The target was the FAD assembly factor SdhE from Pseudomonadota.

Target sequence: MYSEEDIRRLTWQSRRGMWELDLLFVPFMENHFRDQSVEDQDRFVKLLDCEDQELFLWFMQREKPADPDMERAVTVVLDCVRASKV

Starting nanobody, numbered sequentially along the chain: EVQLVESGGGVVQPGGSLRLSCAASGFTLRRYILYWYRQAAGIERELIASILTSGTTFYVDSVKGRFTISRDNSENTMYLQMNSLRAEDTGLYYCTAEDLERIGSPVPLEDYWGQGTLVTVSS

Structure prediction before any mutation:
Amino acid sequence: MYSEEDIRRLTWQSRRGMWELDLLFVPFMENHFRDQSVEDQDRFVKLLDCEDQELFLWFMQREKPADPDMERAVTVVLDCVRASKV
Amino acid sequence: EVQLVESGGGVVQPGGSLRLSCAASGFTLRRYILYWYRQAAGIERELIASILTSGTTFYVDSVKGRFTISRDNSENTMYLQMNSLRAEDTGLYYCTAEDLERIGSPVPLEDYWGQGTLVTVSS
Repeated sequence: MYSEEDIRRLTWQSRRGMWELDLLFVPFMENHFRDQSVEDQDRFVKLLDCEDQELFLWFMQREKPADPDMERAVTVVLDCVRASKV
Repeated sequence: EVQLVESGGGVVQPGGSLRLSCAASGFTLRRYILYWYRQAAGIERELIASILTSGTTFYVDSVKGRFTISRDNSENTMYLQMNSLRAEDTGLYYCTAEDLERIGSPVPLEDYWGQGTLVTVSS
């Protein structure tokens, strides 16, 4: 579904210029995005359209997304990255 | 021992200003994400401002333009400058700190919390 060109583009989009988010999104794109279901890949792509303040608060777990699809996308990224750091 | 101590709260009239301080001891604030929360009676504690390790700041809409969060790493202190205060700003104000290195960590993170400083806005 997502080509290697698509993944290169998404990797570029995922760099927010904030260390807090880059520490999550960079390893997620490098190591985990390809292994996700198409549905979870689509959710993550949609997540990248959200504003940096929303993303920051969600990923620091200071606020919960109202949209269940965004909540799922956040959970997937955190679970993947946290498991890799064991 | 690690501590955060809030200060600077008080009673002020609507339209007034206060500057809150959050002083850290036992650790260096430089590498921490810092937050201000407030809690009014009968309401859940609410996050109102954040300052990232880079200096980037975020605010909730209700305080944007009126409150300014800042950090002074040489004083190991974070500040909240509150201007144009309103009655709904009344509450206990808490600071907290989150270690940048714990982002994405599988270990459950506990924040450091202070005791709070009371802000009362009344005529």

All structures and binding outcomes were computed predictions, not measurements.

## Round 1

The starting nanobody, the first template, received F58A and S105K. Its CDR2 residue F58 lay against target M18, Q53 and F56, while the backbone of S105 in CDR3 hydrogen-bonded to target R82. The pair was predicted to leave the nanobody binding less tightly and was dropped. No reliable complex emerged; loss of the aromatic surface was one possible cause.

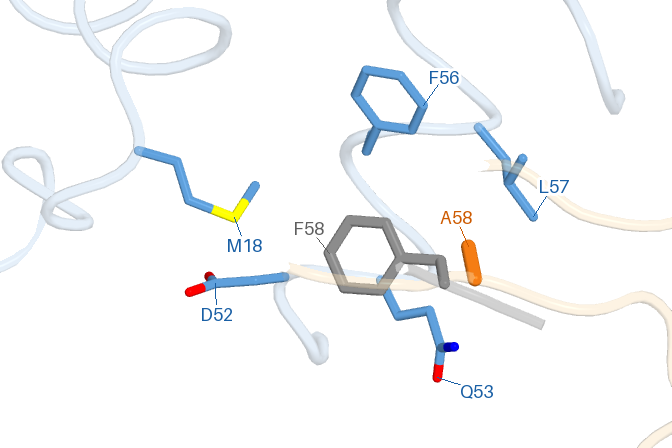
F58A near target M18, Q53 and F56, with the old side chain gray, the new one orange and target residues blue. These views use one predicted model apiece and draw its polar contacts as dashes; the text goes by what most predictions agree on, which may be fewer bonds.

## Round 2

F58H was combined with G104E, S105D and D111E in CDR3. Positions 58 and 105 started as above, G104 grazed target L24, V81, R82 and K85, and D111 formed a salt bridge with target R62. The effect was a large fall in predicted affinity, and the template stayed. The binding geometry was uncertain, leaving the cause unresolved.

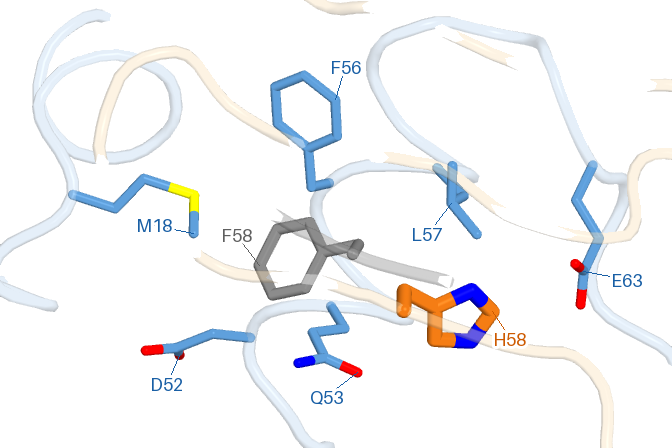
F58H beside target M18, Q53, F56 and L57.

## Round 3

T53P in CDR2 accompanied E98D, L100I and G104I in CDR3. T53 hydrogen-bonded to target E20, E98 paired with target R62, L100 rested on target W19, E20 and L23, and G104 made only glancing contact. The computed verdict was a gain, and this design became the template.

P53 now lay against target W19 and E20, and the backbone of binder S54 bonded to that glutamate. D98 kept the salt bridge and added target M60, I100 kept leucine's partners, and I104 reached target L23, V81 and K85. Covering this largely nonpolar patch plausibly outweighed losses such as the hydrogen bond from binder Y35 to target R62, although no mutation was isolated.

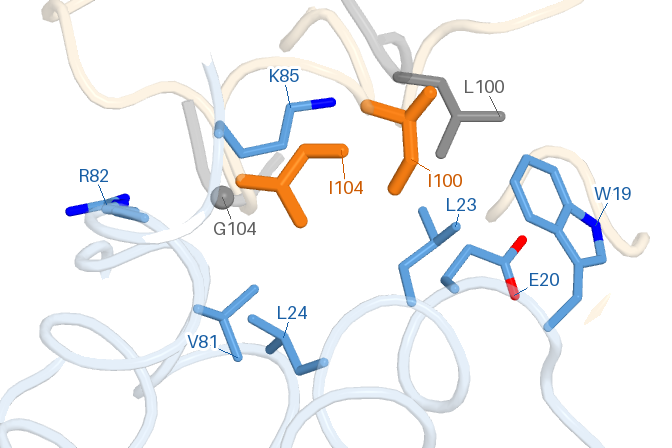
L100I and G104I among target W19, E20, L23, V81 and K85.

## Round 4

P53S and I104G replaced the proline against target W19 and E20 and the isoleucine against target L23, V81 and K85. The pair was estimated to diminish binding and was not kept. S53 hydrogen-bonded to target W19 and E20, but binder S54 lost a bond to the latter, and G104 only skimmed target L24 and R82. The new polar contacts may not have repaid the lost nonpolar packing.

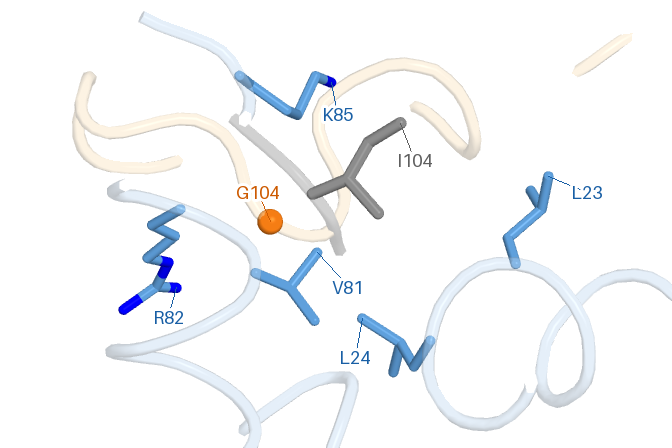
I104G beside target L23, L24, V81, R82 and K85.

## Round 5

Y59T altered a CDR2 residue that brushed target Q53, and I100F a CDR3 residue seated on target W19, E20 and L23. The nanobody was expected to bind less tightly, so the template stood. F100 added target M60, but binder P53 lost its packing and binder Y35 separated from target F56. The larger ring may have displaced neighbouring loops.

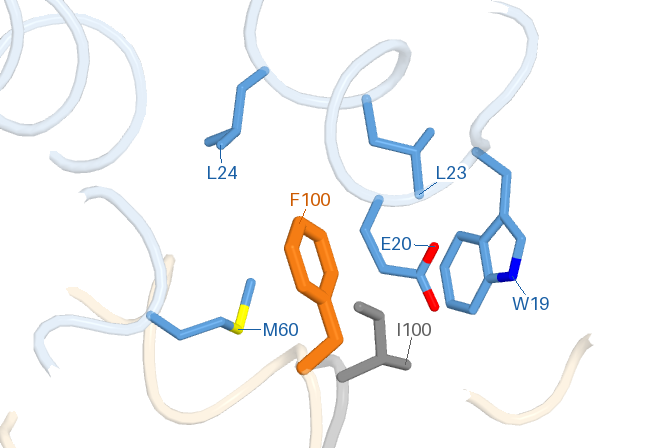
I100F with target W19, E20, L23 and M60.

## Round 6

L52W and P53N in CDR2 were joined by R102D and I104Q in CDR3. L52 contacted target E20 and F56, while P53 and I104 sat as before. R102 leaned on target M60, lay near the like charge of target R62 and bonded through its backbone to target R82. Predicted affinity dropped sharply, and the set was discarded. No dependable structure showed why, though replacing nonpolar contacts with amides may have contributed.

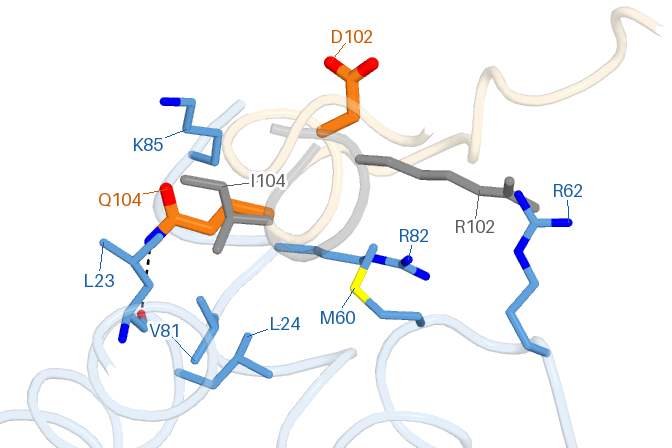
I104Q and R102D near target L23, M60, R62, V81 and R82.

## Round 7

D99Y changed a CDR3 residue in marginal contact with target M60. It was assessed as a loss in predicted binding and set aside. The tyrosine found no stable partner, and binder T96 lost its hydrogen bond to target R62, suggesting an indirect effect on loop shape.

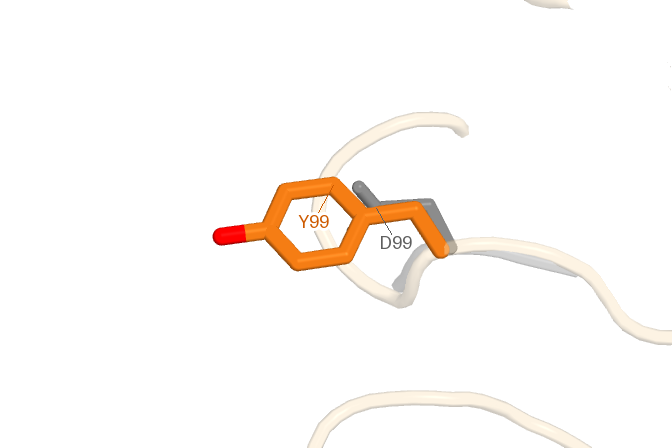
D99Y, with no target residue close enough to be drawn.

## Round 8

I33W enlarged a CDR1 side chain lying against target F56 and M60. Modelling indicated diminished binding, and isoleucine stayed. The nanobody could not be placed reliably, but an indole was plausibly too bulky for this site.

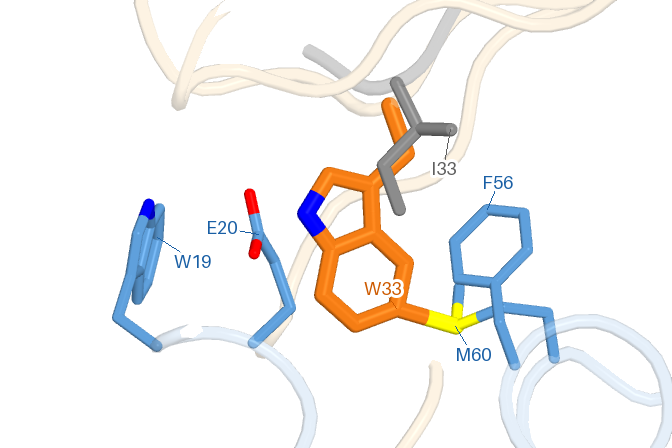
I33W beside target W19, E20, F56 and M60.

## Round 9

P53V, T56V and F58W in CDR2 were tested with R102M in CDR3. P53 met target W19 and E20, T56 grazed target M18, F58 covered target M18, D52, Q53 and F56, and R102 engaged target M60 and R82. The variant was predicted to bind far less tightly and was dropped. Without a trustworthy complex, the loss could not be traced to any one mutation.

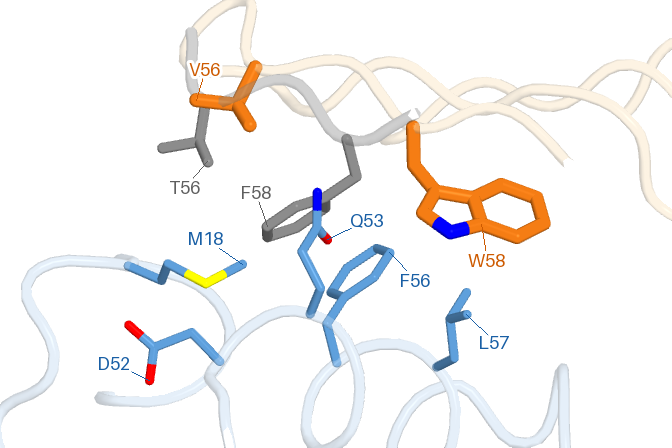
F58W and T56V near target M18, D52, Q53 and F56.

## Round 10

F58R alone replaced the ring covering target M18, D52, Q53 and F56. It greatly lowered predicted affinity, so phenylalanine was retained. No clear binding mode emerged. This surface probably suited a nonpolar ring better than a flexible cation, consistent with the earlier losses in variants lacking F58.

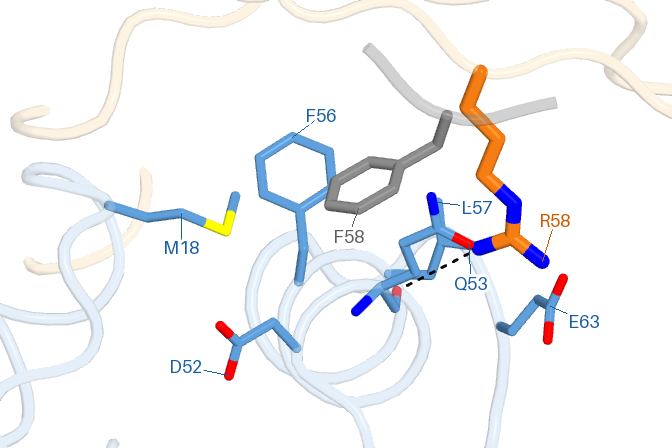
F58R with target M18, D52, Q53 and F56.

## Round 11

L52K and A97W changed a CDR2 leucine against target E20 and F56 and a CDR3 alanine just within reach of target R62. The computed verdict was a loss, and neither was kept. The contacts were uncertain; either charge beside the target's aromatic ring or bulk at the base of CDR3 could have been responsible.

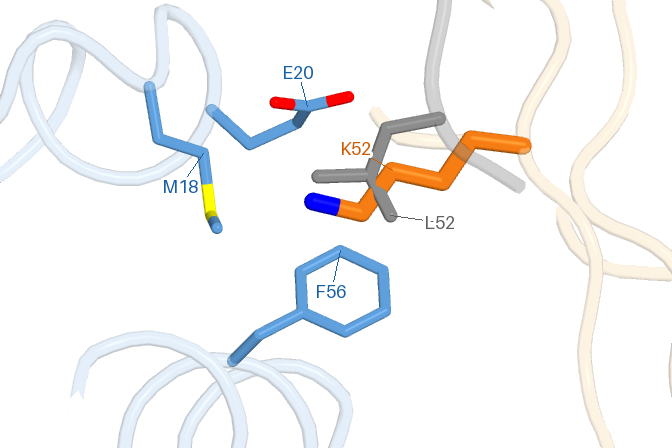
L52K beside target M18, E20 and F56.

## Round 12

Y35G in CDR1 accompanied D98N, I103L and D111Y in CDR3. Y35 lay against target F56 and R62, and both aspartates formed salt bridges with that arginine. I103 contacted target L24, F59 and M60, with a backbone bond to target R82. The set was estimated to weaken binding and was rejected. No reliable structure resulted, but removing the acidic and aromatic partners of target R62 was a plausible cause.

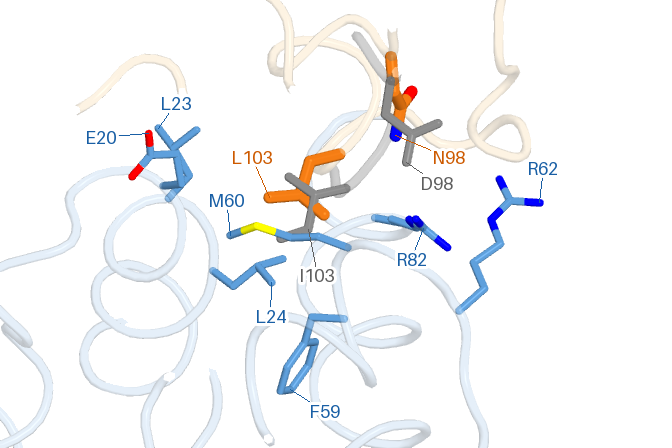
I103L and D98N among target L24, F59, M60, R62 and R82.

## Round 13

T56F and F58Q altered the CDR2 positions near target M18, while D98Y and R102V altered CDR3 residues on target M60, including the aspartate paired with target R62. Looser binding was predicted, and the template remained.

F56 of the binder settled against target M18 and Q53, and Q58 bonded to the backbone of target Q53 and touched target L57. V102 retained target M60, but Y98 only brushed target R62, and binder T96 lost its bond to that arginine. The added contacts may not have offset losing the salt bridge and the ring at 58.

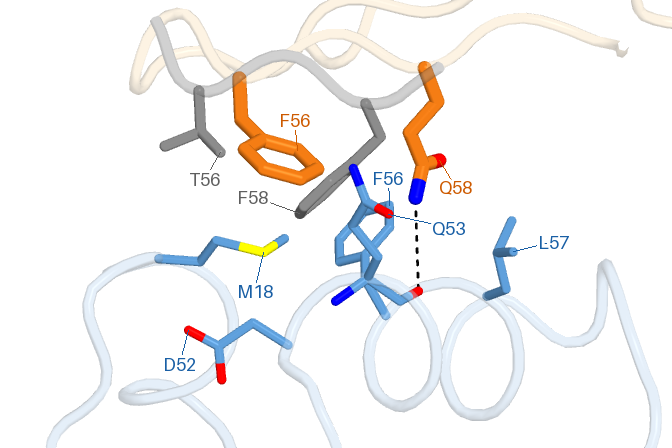
F58Q and T56F near target M18, Q53, F56 and L57.

## Round 14

S54K replaced a CDR2 serine that hydrogen-bonded to target E20 through both backbone and side chain. Predicted affinity was about unchanged, and the template was kept. K54 had no persistent partner, binder P53 lost its packing and binder F58 left target D52. The contacts did not explain why these losses were tolerated.

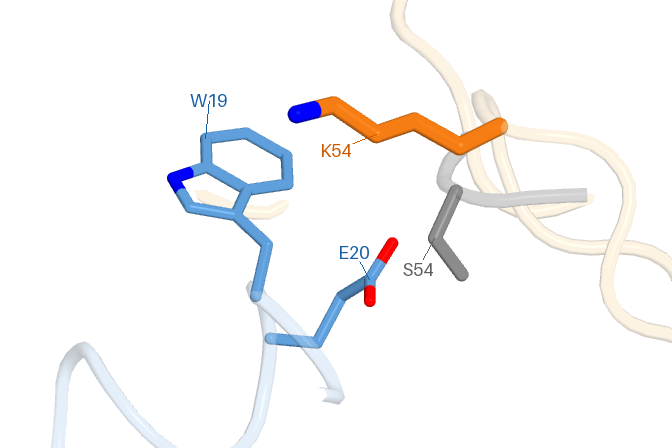
S54K beside target W19 and E20.

## Round 15

In CDR2, L52V shortened the residue against target E20 and F56, and T56L enlarged one at the edge of target M18. The pair registered a loss in predicted binding and was dropped. The complex was too uncertain to separate their effects.

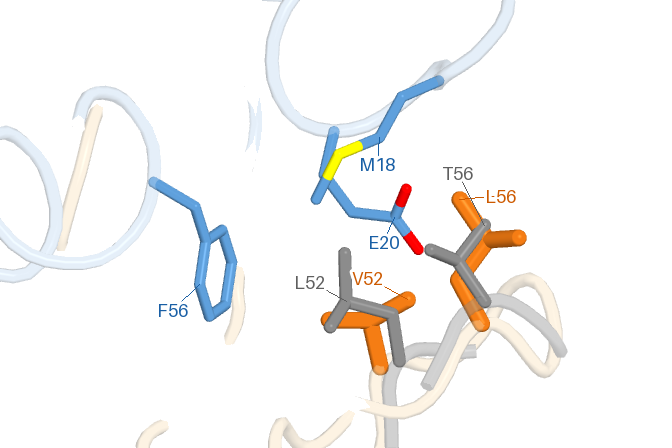
L52V and T56L with target M18, E20 and F56.

## Round 16

I104D alone replaced the CDR3 isoleucine on target L23, V81 and K85. It was estimated to diminish binding greatly, and isoleucine stayed. Although no dependable geometry was obtained, the result suggested that this site favored nonpolar contact over a carboxylate, despite the nearby positive charges of target R82 and K85.

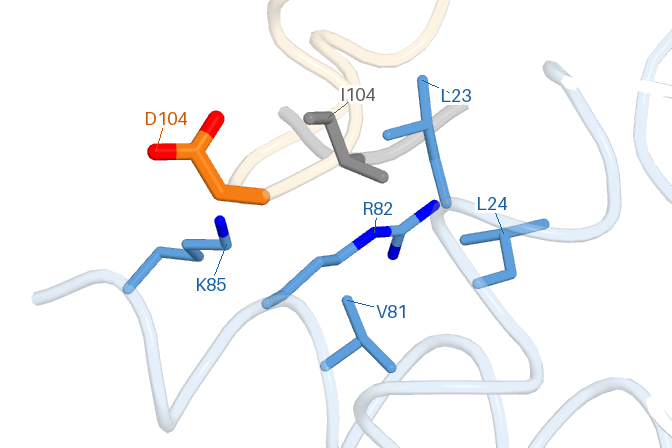
I104D among target L23, V81, R82 and K85.

## Round 17

I33V in CDR1 and L52P in CDR2 changed residues that both touched target F56; I33 also met target M60, and L52 target E20. The nanobody was predicted to bind more tightly and became the template. V33 kept its partners, while P52 contacted target M18 and F56. That target ring gained binder I100 as a neighbour and lost binder Y35. Compact side chains may have let the loops settle better, although size alone was an incomplete explanation, since the variant containing L52V had lost ground.

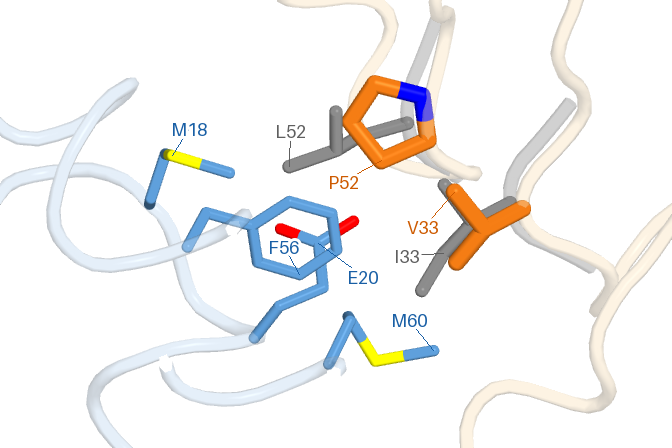
L52P and I33V beside target M18, E20, F56 and M60.

## Round 18

R102W replaced a CDR3 arginine whose backbone bonded to target R82. It lowered predicted affinity and was not adopted. W102 kept that bond and lay against target M60 and Q61, but binder T96 lost its bond to target R62. The extra packing may have come at the expense of the arrangement around that target arginine.

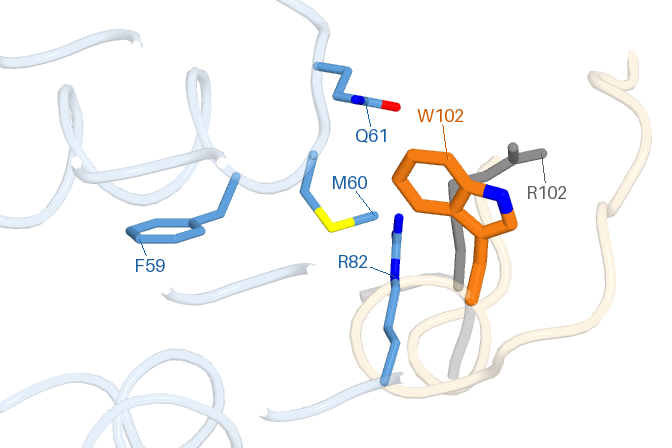
R102W near target F59, M60, Q61 and R82.

## Round 19

I103L alone changed the CDR3 residue that rested on target L24, F59 and M60 and bonded through its backbone to target R82. The computed verdict was a gain, and the mutation was kept. L103 preserved those contacts and added target E20, while target W19 exchanged binder I100 for binder S54. Leucine's different branching probably fitted better, suggesting that the loss in round 12 arose from the accompanying mutations or the earlier template.

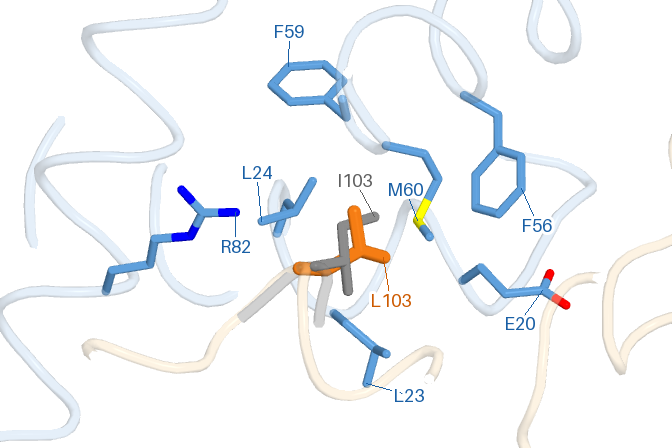
I103L among target E20, L24, F59, M60 and R82.

## Final design and target preferences

The round 19 design was the best overall, with far better predicted binding than the start. It carried I33V, L52P, T53P, E98D, L100I, I103L and G104I, and its interface was modelled with confidence.

Final sequence: EVQLVESGGGVVQPGGSLRLSCAASGFTLRRYVLYWYRQAAGIERELIASIPPSGTTFYVDSVKGRFTISRDNSENTMYLQMNSLRAEDTGLYYCTADDIERLISPVPLEDYWGQGTLVTVSS

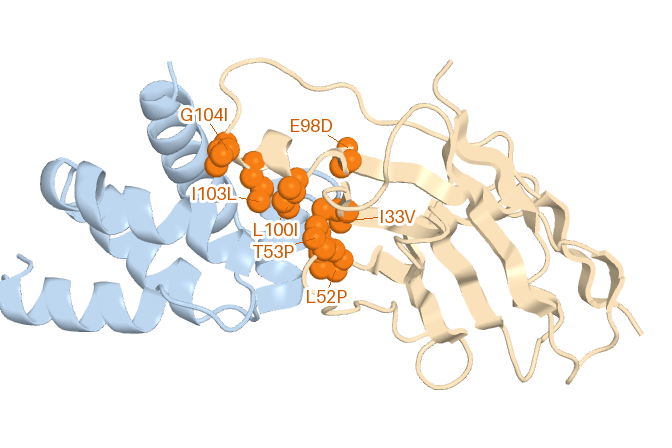
The final complex, with the target pale blue, the binder pale orange and side chains that differ from the start as orange spheres.

The predictions favored moderately sized nonpolar side chains across the target's helices: binder L103 on target L24, F59 and M60, binder I104 on target L23, V81 and K85, and binder V33, P52 and I100 around target F56. Binder P53 lay on target W19. Phenylalanine remained preferred at binder position 58, which finally rested on target L57. The favored designs also surrounded target R62 with salt bridges from binder D98 and D111, hydrogen bonds from binder Y37 and T96, and the ring of binder Y35, while the CDR3 backbone bonded to target R82.

Single mutations argued against arginine at binder position 58, aspartate at 104 and large aromatics at 33, 99 and 102, whereas position 54 tolerated lysine. Overall, the predictions favored modest adjustments of nonpolar shape that preserved the partners of target R62 over added aromatic bulk or charge.